The target was the PLAT domain of human hydroperoxide isomerase ALOXE3.

Target sequence: AVYRLCVTTGPYLRAGTLDNISVTLVGTCGESPKQRLDRMGRDFAPGSVQKYKVRCTAELGELLLLRVHKERYAFFRKDSWYCSRICVTEPDGSVSHFPCYQWIEGYCTVELRPGTAR

Starting minibinder: QEEIEVYQKNAKPIKLEYIKDGFYHIEFEYEGKKYKGNLAVESDKEAYALTEENIVFEFYIKQ

In silico complex, binder last:
């Protein structure tokens, strides 16, 4: 099963990150592998929208949480990332929205809840 | 500069209080219900309020 992510980094000065960003999708029927989000260094620039895939051996059911891991990458110093939102397109084509709208600072793990927009 | 005015067609702002770095505490009424949360200004025209219910409301900044 393939889940497609659309990750939006906000437009602020130094909003992007060079840290290692990974995600885990948590559903009613299981969790995805911890998936590194990497498109050859073009990831998470301020104002960017980037797309990624998370491959699972089985469907996860209803998505409950999106876990975001921000970890040290090589010799780069820690930084801060302003993530606006992450959208997940499920294998059946439906879209789950995970609002963030916060600075993710240093090395940490943040759990985003499904949300709605109005 | 830290004072802004926002609008959304179906929302009536009640309180808008500057925190820092483009973030505000916002309280507003939408369809008869009160909401509160943090408003993030993302451009000279657009801001997003994330409420305690995890609902995002798009507001526009008056110029």
């Amino acid at each position: 099963a393939v889940y497609r992510l659309c990750v939006t980094t906000g437009p602020y000065l130094r909003a992007g990150t060079l840290d290692n960003i990974s995600v885990t999708l948590v559903g009613t029927c299981g969790e995805s592998p911890k998936q590194r989000l990497d498109r050859m260094g073009r990831d998470f620039a301020p104002g960017s929208v980037q797309k990624y895939k998370v491959r699972c051996t089985a469907e996860l059911g209803e998505l409950l949480l999106l876990r975001v891991h921000k970890e040290r990458y090589a010799f780069f110093r820690k930084d801060s990332w302003y993530c606006s939102r992450i959208c997940v397109t499920e294998p059946d084509g439906s879209v789950s929205h995970f609002p963030c709208y916060q600075w993710i600072e240093g090395y940490c793990t943040v759990e985003l809840r499904p949300g709605t927009a109005r | 500069q830290e004072e802004i005015e926002v609008y959304q067609k179906n929302a009536k702002p009640i309180k808008l209080e500057y925190i820092k770095d483009g973030f505000y505490h916002i309280e507003f009424e939408y369809e008869g219900k009160k909401y509160k949360g943090n408003l993030a200004v993302e451009s000279d025209k657009e801001a997003y309020a994330l409420t305690e219910e995890n609902i995002v409301f798009e507001f526009y900044i008056k110029q």

All structures and binding outcomes here are computer predictions, not measurements.

The first trial made N54→Y/E58→D in the starting design, the initial reference. Binder N54 had rested against target R113 and hydrogen-bonded to the backbone of R113 and P114, while E58 had paired backbone to backbone with target R118. Binding-wise, the variant was predicted to be about unchanged, so the reference stayed. Y54 still touched R113 and added a backbone hydrogen bond with target T116. D58 kept the R118 pairing, plausibly because that bond needs no particular side chain.

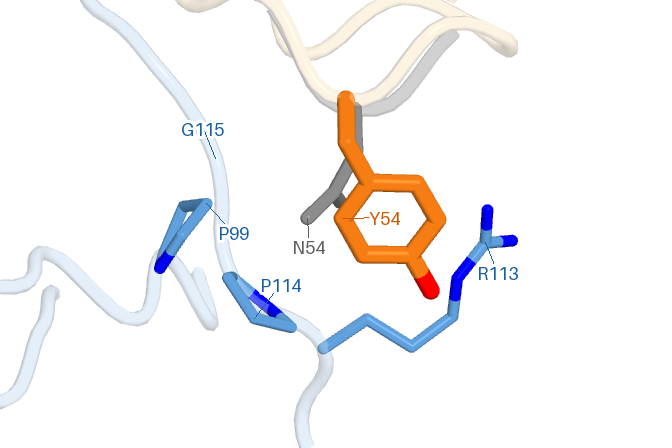
N54→Y near target P99, R113 and P114, with the old side chain gray, the new one orange and target residues blue. The close-ups each come from a single predicted structure, whose polar contacts are dashed; the text goes by what most predictions agree on, which may be fewer bonds.

Next, Y48→I replaced a binder ring that lay against target Y101. What it did, basically, was leave predicted binding as it was, and it was not kept. I48 still met Y101, suggesting that this contact did not require an aromatic ring.

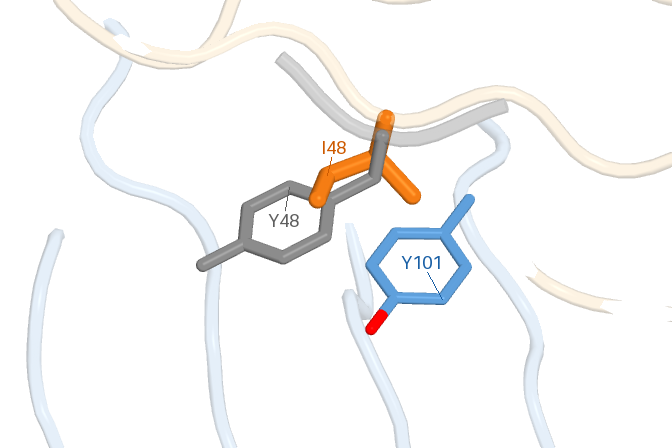
Y48→I beside target Y101.

In the third trial, F23→T/E42→Y, binder F23 had leaned on target Y82 and W103. Binder E42 had touched target P11 and Y101 and hydrogen-bonded to Y82 and S84. The computed affinity trailed that of the reference. No reliable bound arrangement emerged, so either lost aromatic packing or crowding by the tyrosine could have been responsible.

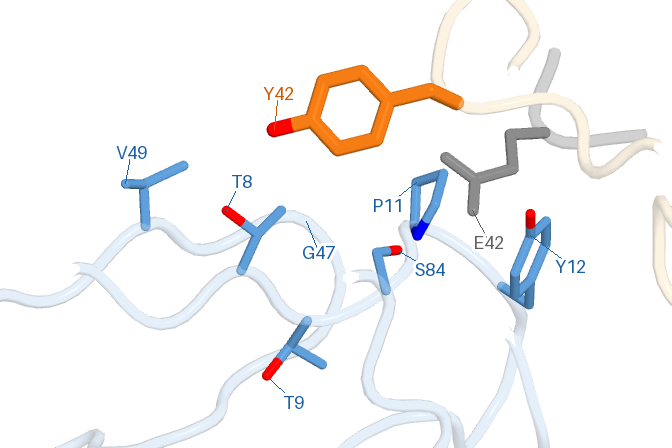
E42→Y among target P11, Y12 and S84.

Q8→A/I55→Q altered two binder neighbors of target R118, which Q8 had grazed and I55 had pressed against. The modelled complex bound about as tightly as the reference, which was retained. A8 had no lasting contact, and Q55 only brushed target T116 and R118. Close packing at position 55 therefore seemed dispensable.

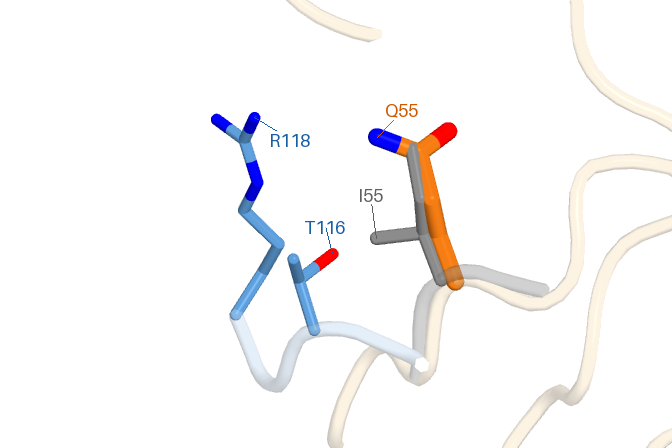
I55→Q near target T116 and R118.

The fifth trial was V41→I/L50→M. The binder backbone at V41 had hydrogen-bonded to target Y12, and L50 had sat against target P99. Predicted binding was essentially unchanged, and neither substitution advanced. I41 preserved the backbone bond, while M50 shifted to target Y101, perhaps trading one nonpolar contact for a comparable one.

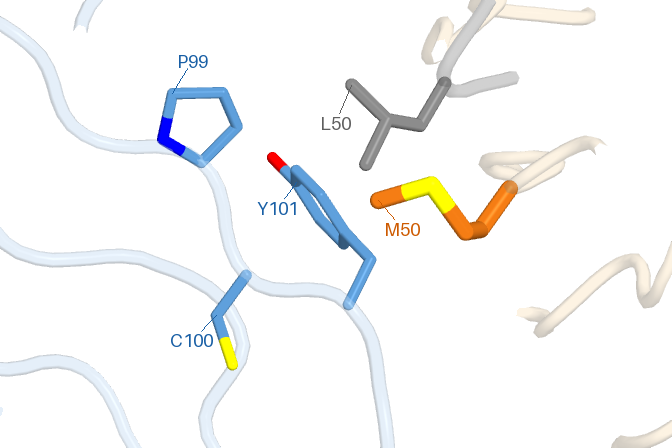
L50→M beside target P99, C100 and Y101.

V41→W/I55→T changed the binder valine bonded to target Y12 and the isoleucine lying on target R118. What the pair did was reduce predicted binding. The variant could not be placed with confidence. Since position 55 had already accepted a polar residue, the bulky tryptophan was the likelier cause, though it was not tested alone.

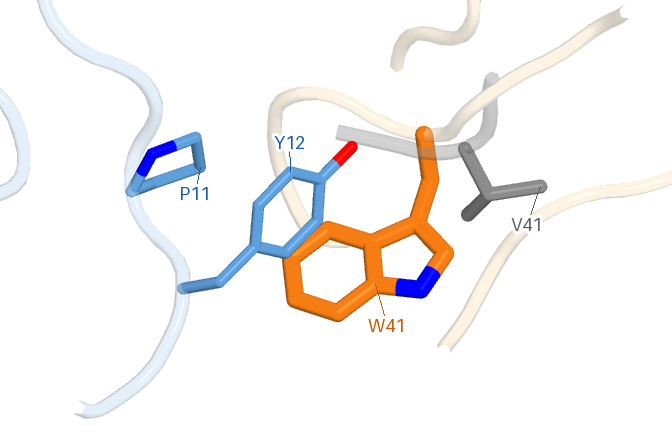
V41→W next to target P11 and Y12.

The seventh trial, F23→W, enlarged the binder ring that touched target Y82 and W103. Its predicted affinity probably trailed that of the reference. W23 reached W103 but no longer Y82, and binder Y30 and E42 lost their packing on target R118 and Y101, respectively. The larger ring may have fitted this aromatic patch less well.

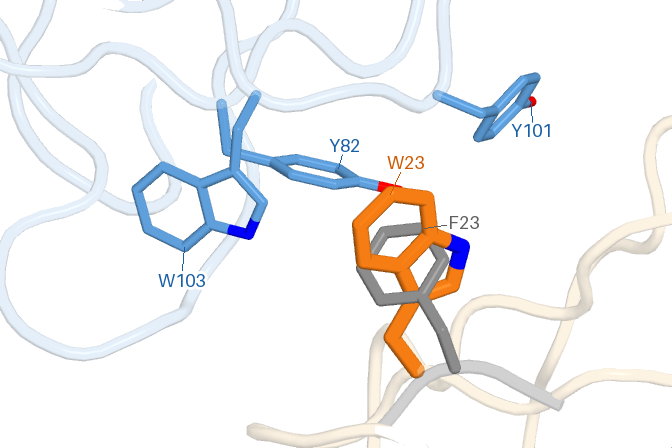
F23→W among target Y82, Y101 and W103.

Y30→Q/V56→I followed. Binder Y30 had contacted target R118, while V56 had nestled against target P99 and Y101 and formed backbone hydrogen bonds with T116 and R118. The complex was predicted to bind less tightly than the reference, and its geometry was uncertain. An extra methyl group might have strained the backbone pairing, but losing the Y30 ring was another possibility.

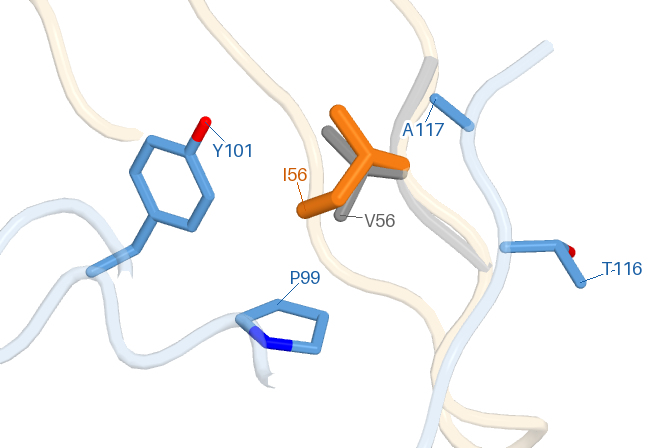
V56→I near target P99, Y101, T116 and A117.

The ninth trial, I55→Q/F57→W, replaced two binder side chains that lay against target R118. Binding-wise, the modelled variant was impaired, with no dependable structure to inspect. Q55 had been tolerated earlier, so suspicion fell on W57, whose larger ring may not have fitted beside the arginine.

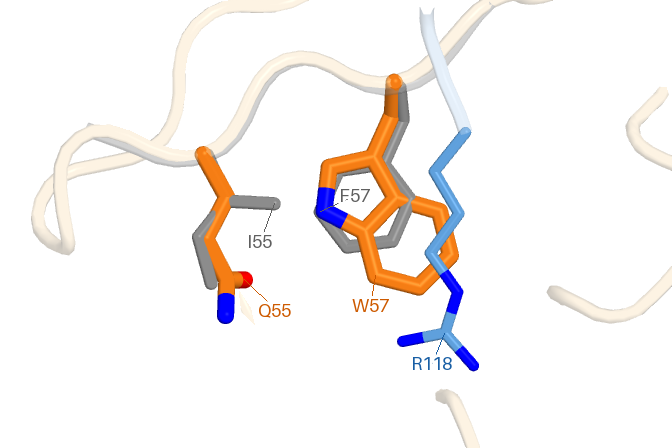
I55→Q/F57→W at target R118, with the old binder overlaid on the new pose.

E42→V/F57→D removed the binder glutamate that hydrogen-bonded to target Y82 and S84, along with the ring on target R118. What this did was cut predicted binding sharply. The new contacts could not be established. Valine cannot make side-chain hydrogen bonds, and aspartate offers arginine no broad face to lie on, so either substitution might have contributed.

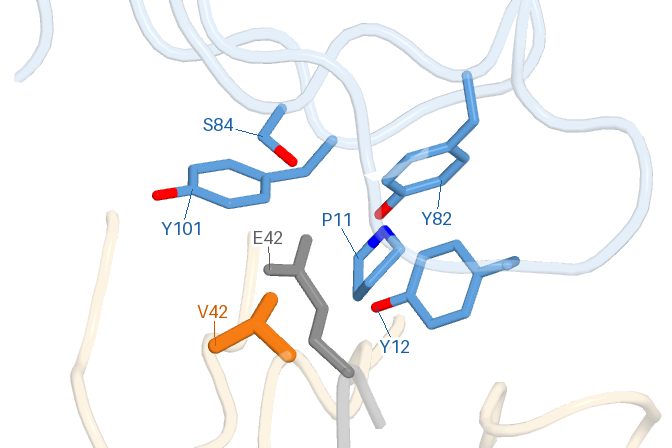
E42→V among target P11, Y82, S84 and Y101.

The eleventh trial, Q8→N, shortened a binder loop residue that skimmed target R118. Its expected affinity roughly equaled that of the reference, still the starting design. N8 remained at the edge of R118. Binder Y30 gained a hydrogen bond to that arginine while I55 and E58 lost contact with it, changes that may have offset each other.

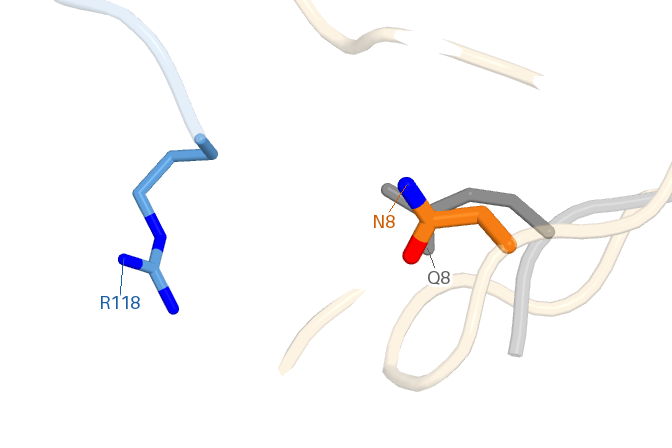
Q8→N near target R118.

Q8→N/E46→S repeated that substitution near target R118 and added one at binder E46, which had no stable target contact. The complex was predicted to bind more tightly, and this variant became the reference. Neither new residue held a steady contact, although binder E42 gained packing on target Y82 and the backbone of binder E52 bonded to target R113. Because Q8→N alone had been neutral, the gain presumably came from E46→S or the combination, by a route the contacts did not reveal.

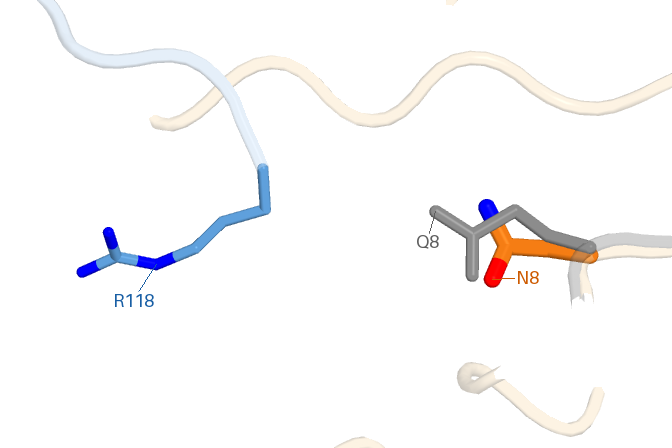
Q8→N in the double variant, with target R118.

The thirteenth trial made E52→Y/I55→D in this new reference, where binder E52 bonded through its backbone to target R113 and I55 rested on target R118. Predicted binding was impaired. Y52 lost the R113 contact, while D55 stayed against R118 and formed a salt bridge with it. That bridge may not have repaid the cost of stripping water from the charges, or the change at position 52 may have outweighed it.

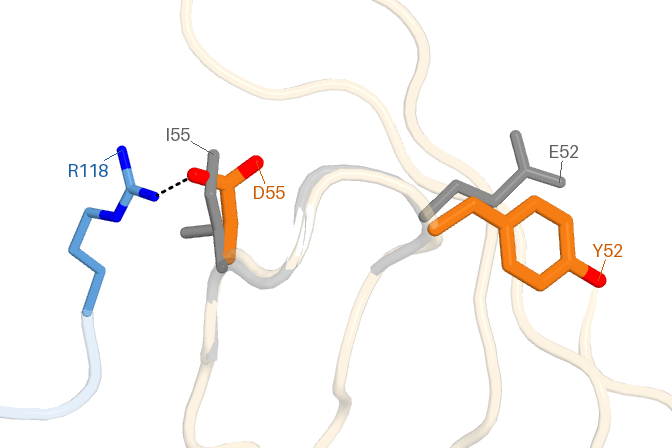
E52→Y/I55→D with target R118, the old binder overlaid on the new pose.

V56→W then enlarged the binder residue that sat on target P99 and Y101 and paired with the backbone of T116 and R118. What it did, basically, was reduce computed binding severely. No trustworthy placement was found. Tryptophan was probably too large for this space and forced the paired backbones apart.

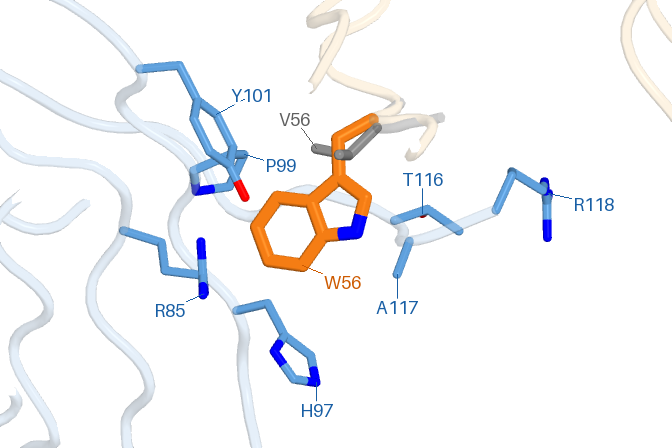
V56→W amid target P99, Y101, T116, A117 and R118.

The fifteenth trial, L50→K, put a charged side chain where the binder leucine had touched target P99. Its predicted affinity exceeded that of the reference, and it was carried forward. K50 lay along target Y101 and hydrogen-bonded to Q102 and the backbone of C100. Elsewhere, binder F23 and A40 gained contact with target Y12, while E42 let go of target P11 and Y82. Methionine had also reached Y101 without an evident gain, so lysine's polar tip likely made the difference.

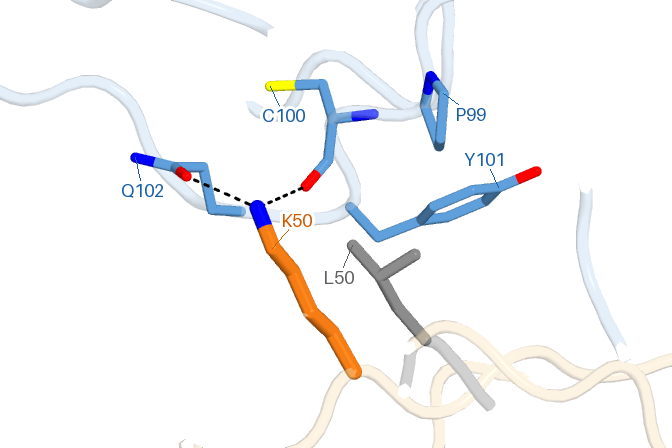
L50→K beside target P99, C100, Y101 and Q102.

P13→V/N38→L changed two binder strand residues with no persistent target contact. The modelled complex bound about as tightly as the reference, and the pair was left out. Both new residues stayed off the interface, which plausibly explained the result, although binder D21 picked up a contact with target L13.

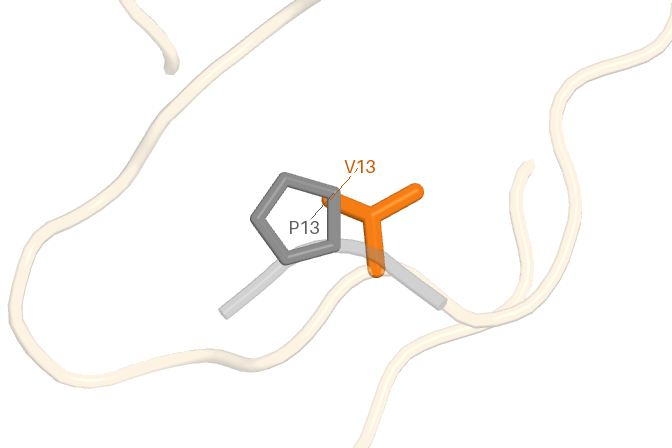
P13→V, with no target residue close enough to draw.

In the seventeenth trial, K9→E/S46→T, neither original binder residue had engaged the target steadily. Binding-wise, the variant was predicted to be slightly improved, and it became the reference. E9 and T46 made no lasting contacts either, leaving the small gain unexplained.

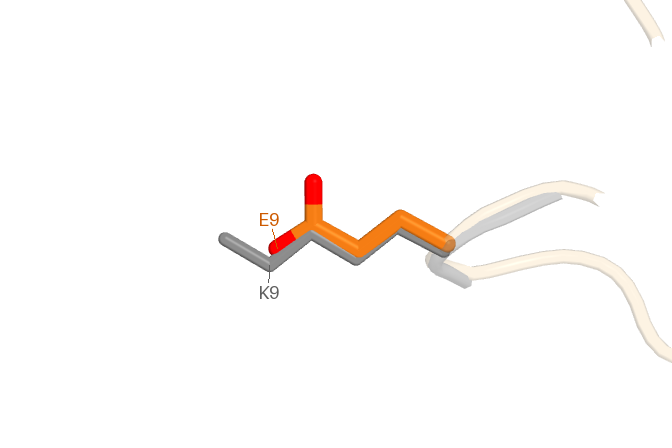
K9→E, with no target residue near enough to show.

The best design carried Q8→N/K9→E/E46→T/L50→K. It was predicted to bind far better than the start, with moderate confidence in its modelled interface.

Final minibinder: QEEIEVYNENAKPIKLEYIKDGFYHIEFEYEGKKYKGNLAVESDKTAYAKTEENIVFEFYIKQ

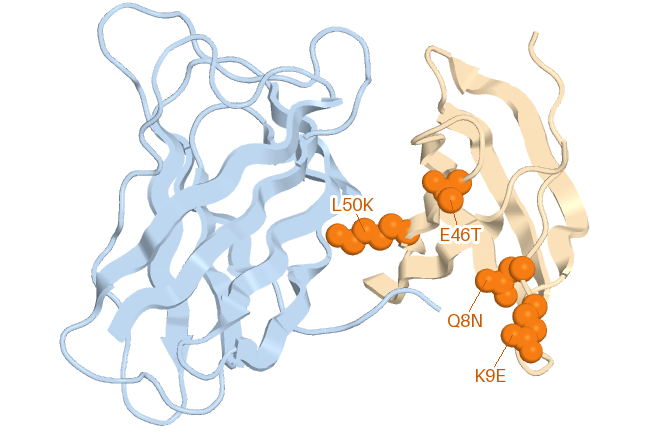
The final complex, with the target pale blue, the binder pale orange and side chains that differ from the start as orange spheres.

Overall, the predictions favored a binder strand that paired through the backbone of V56 and E58 with target R118, while binder Y30, I55 and F57 packed around that arginine. They favored a compact valine at binder position 56, against target Y101 and A117, and phenylalanine at 23, against target Y12, Y82 and W103. The clearest single gain was lysine at 50, which combined packing on target Y101 with hydrogen bonds to C100 and Q102. Binder E42, which ended up hydrogen-bonded to target S84 and salt-bridged to R85, appeared worth keeping, as did F57, though both were replaced only in double substitutions.

Binder positions 41 and 48 accepted isoleucine, and 55 accepted glutamine. Away from the contacts, a small hydroxyl residue at 46 accompanied predicted gains. The predictions argued against extra bulk in the interface, above all tryptophan at 56 and more tentatively at 23, 41 and 57, and neither variant that swapped a hydrophobic neighbor of target R118 for aspartate fared well.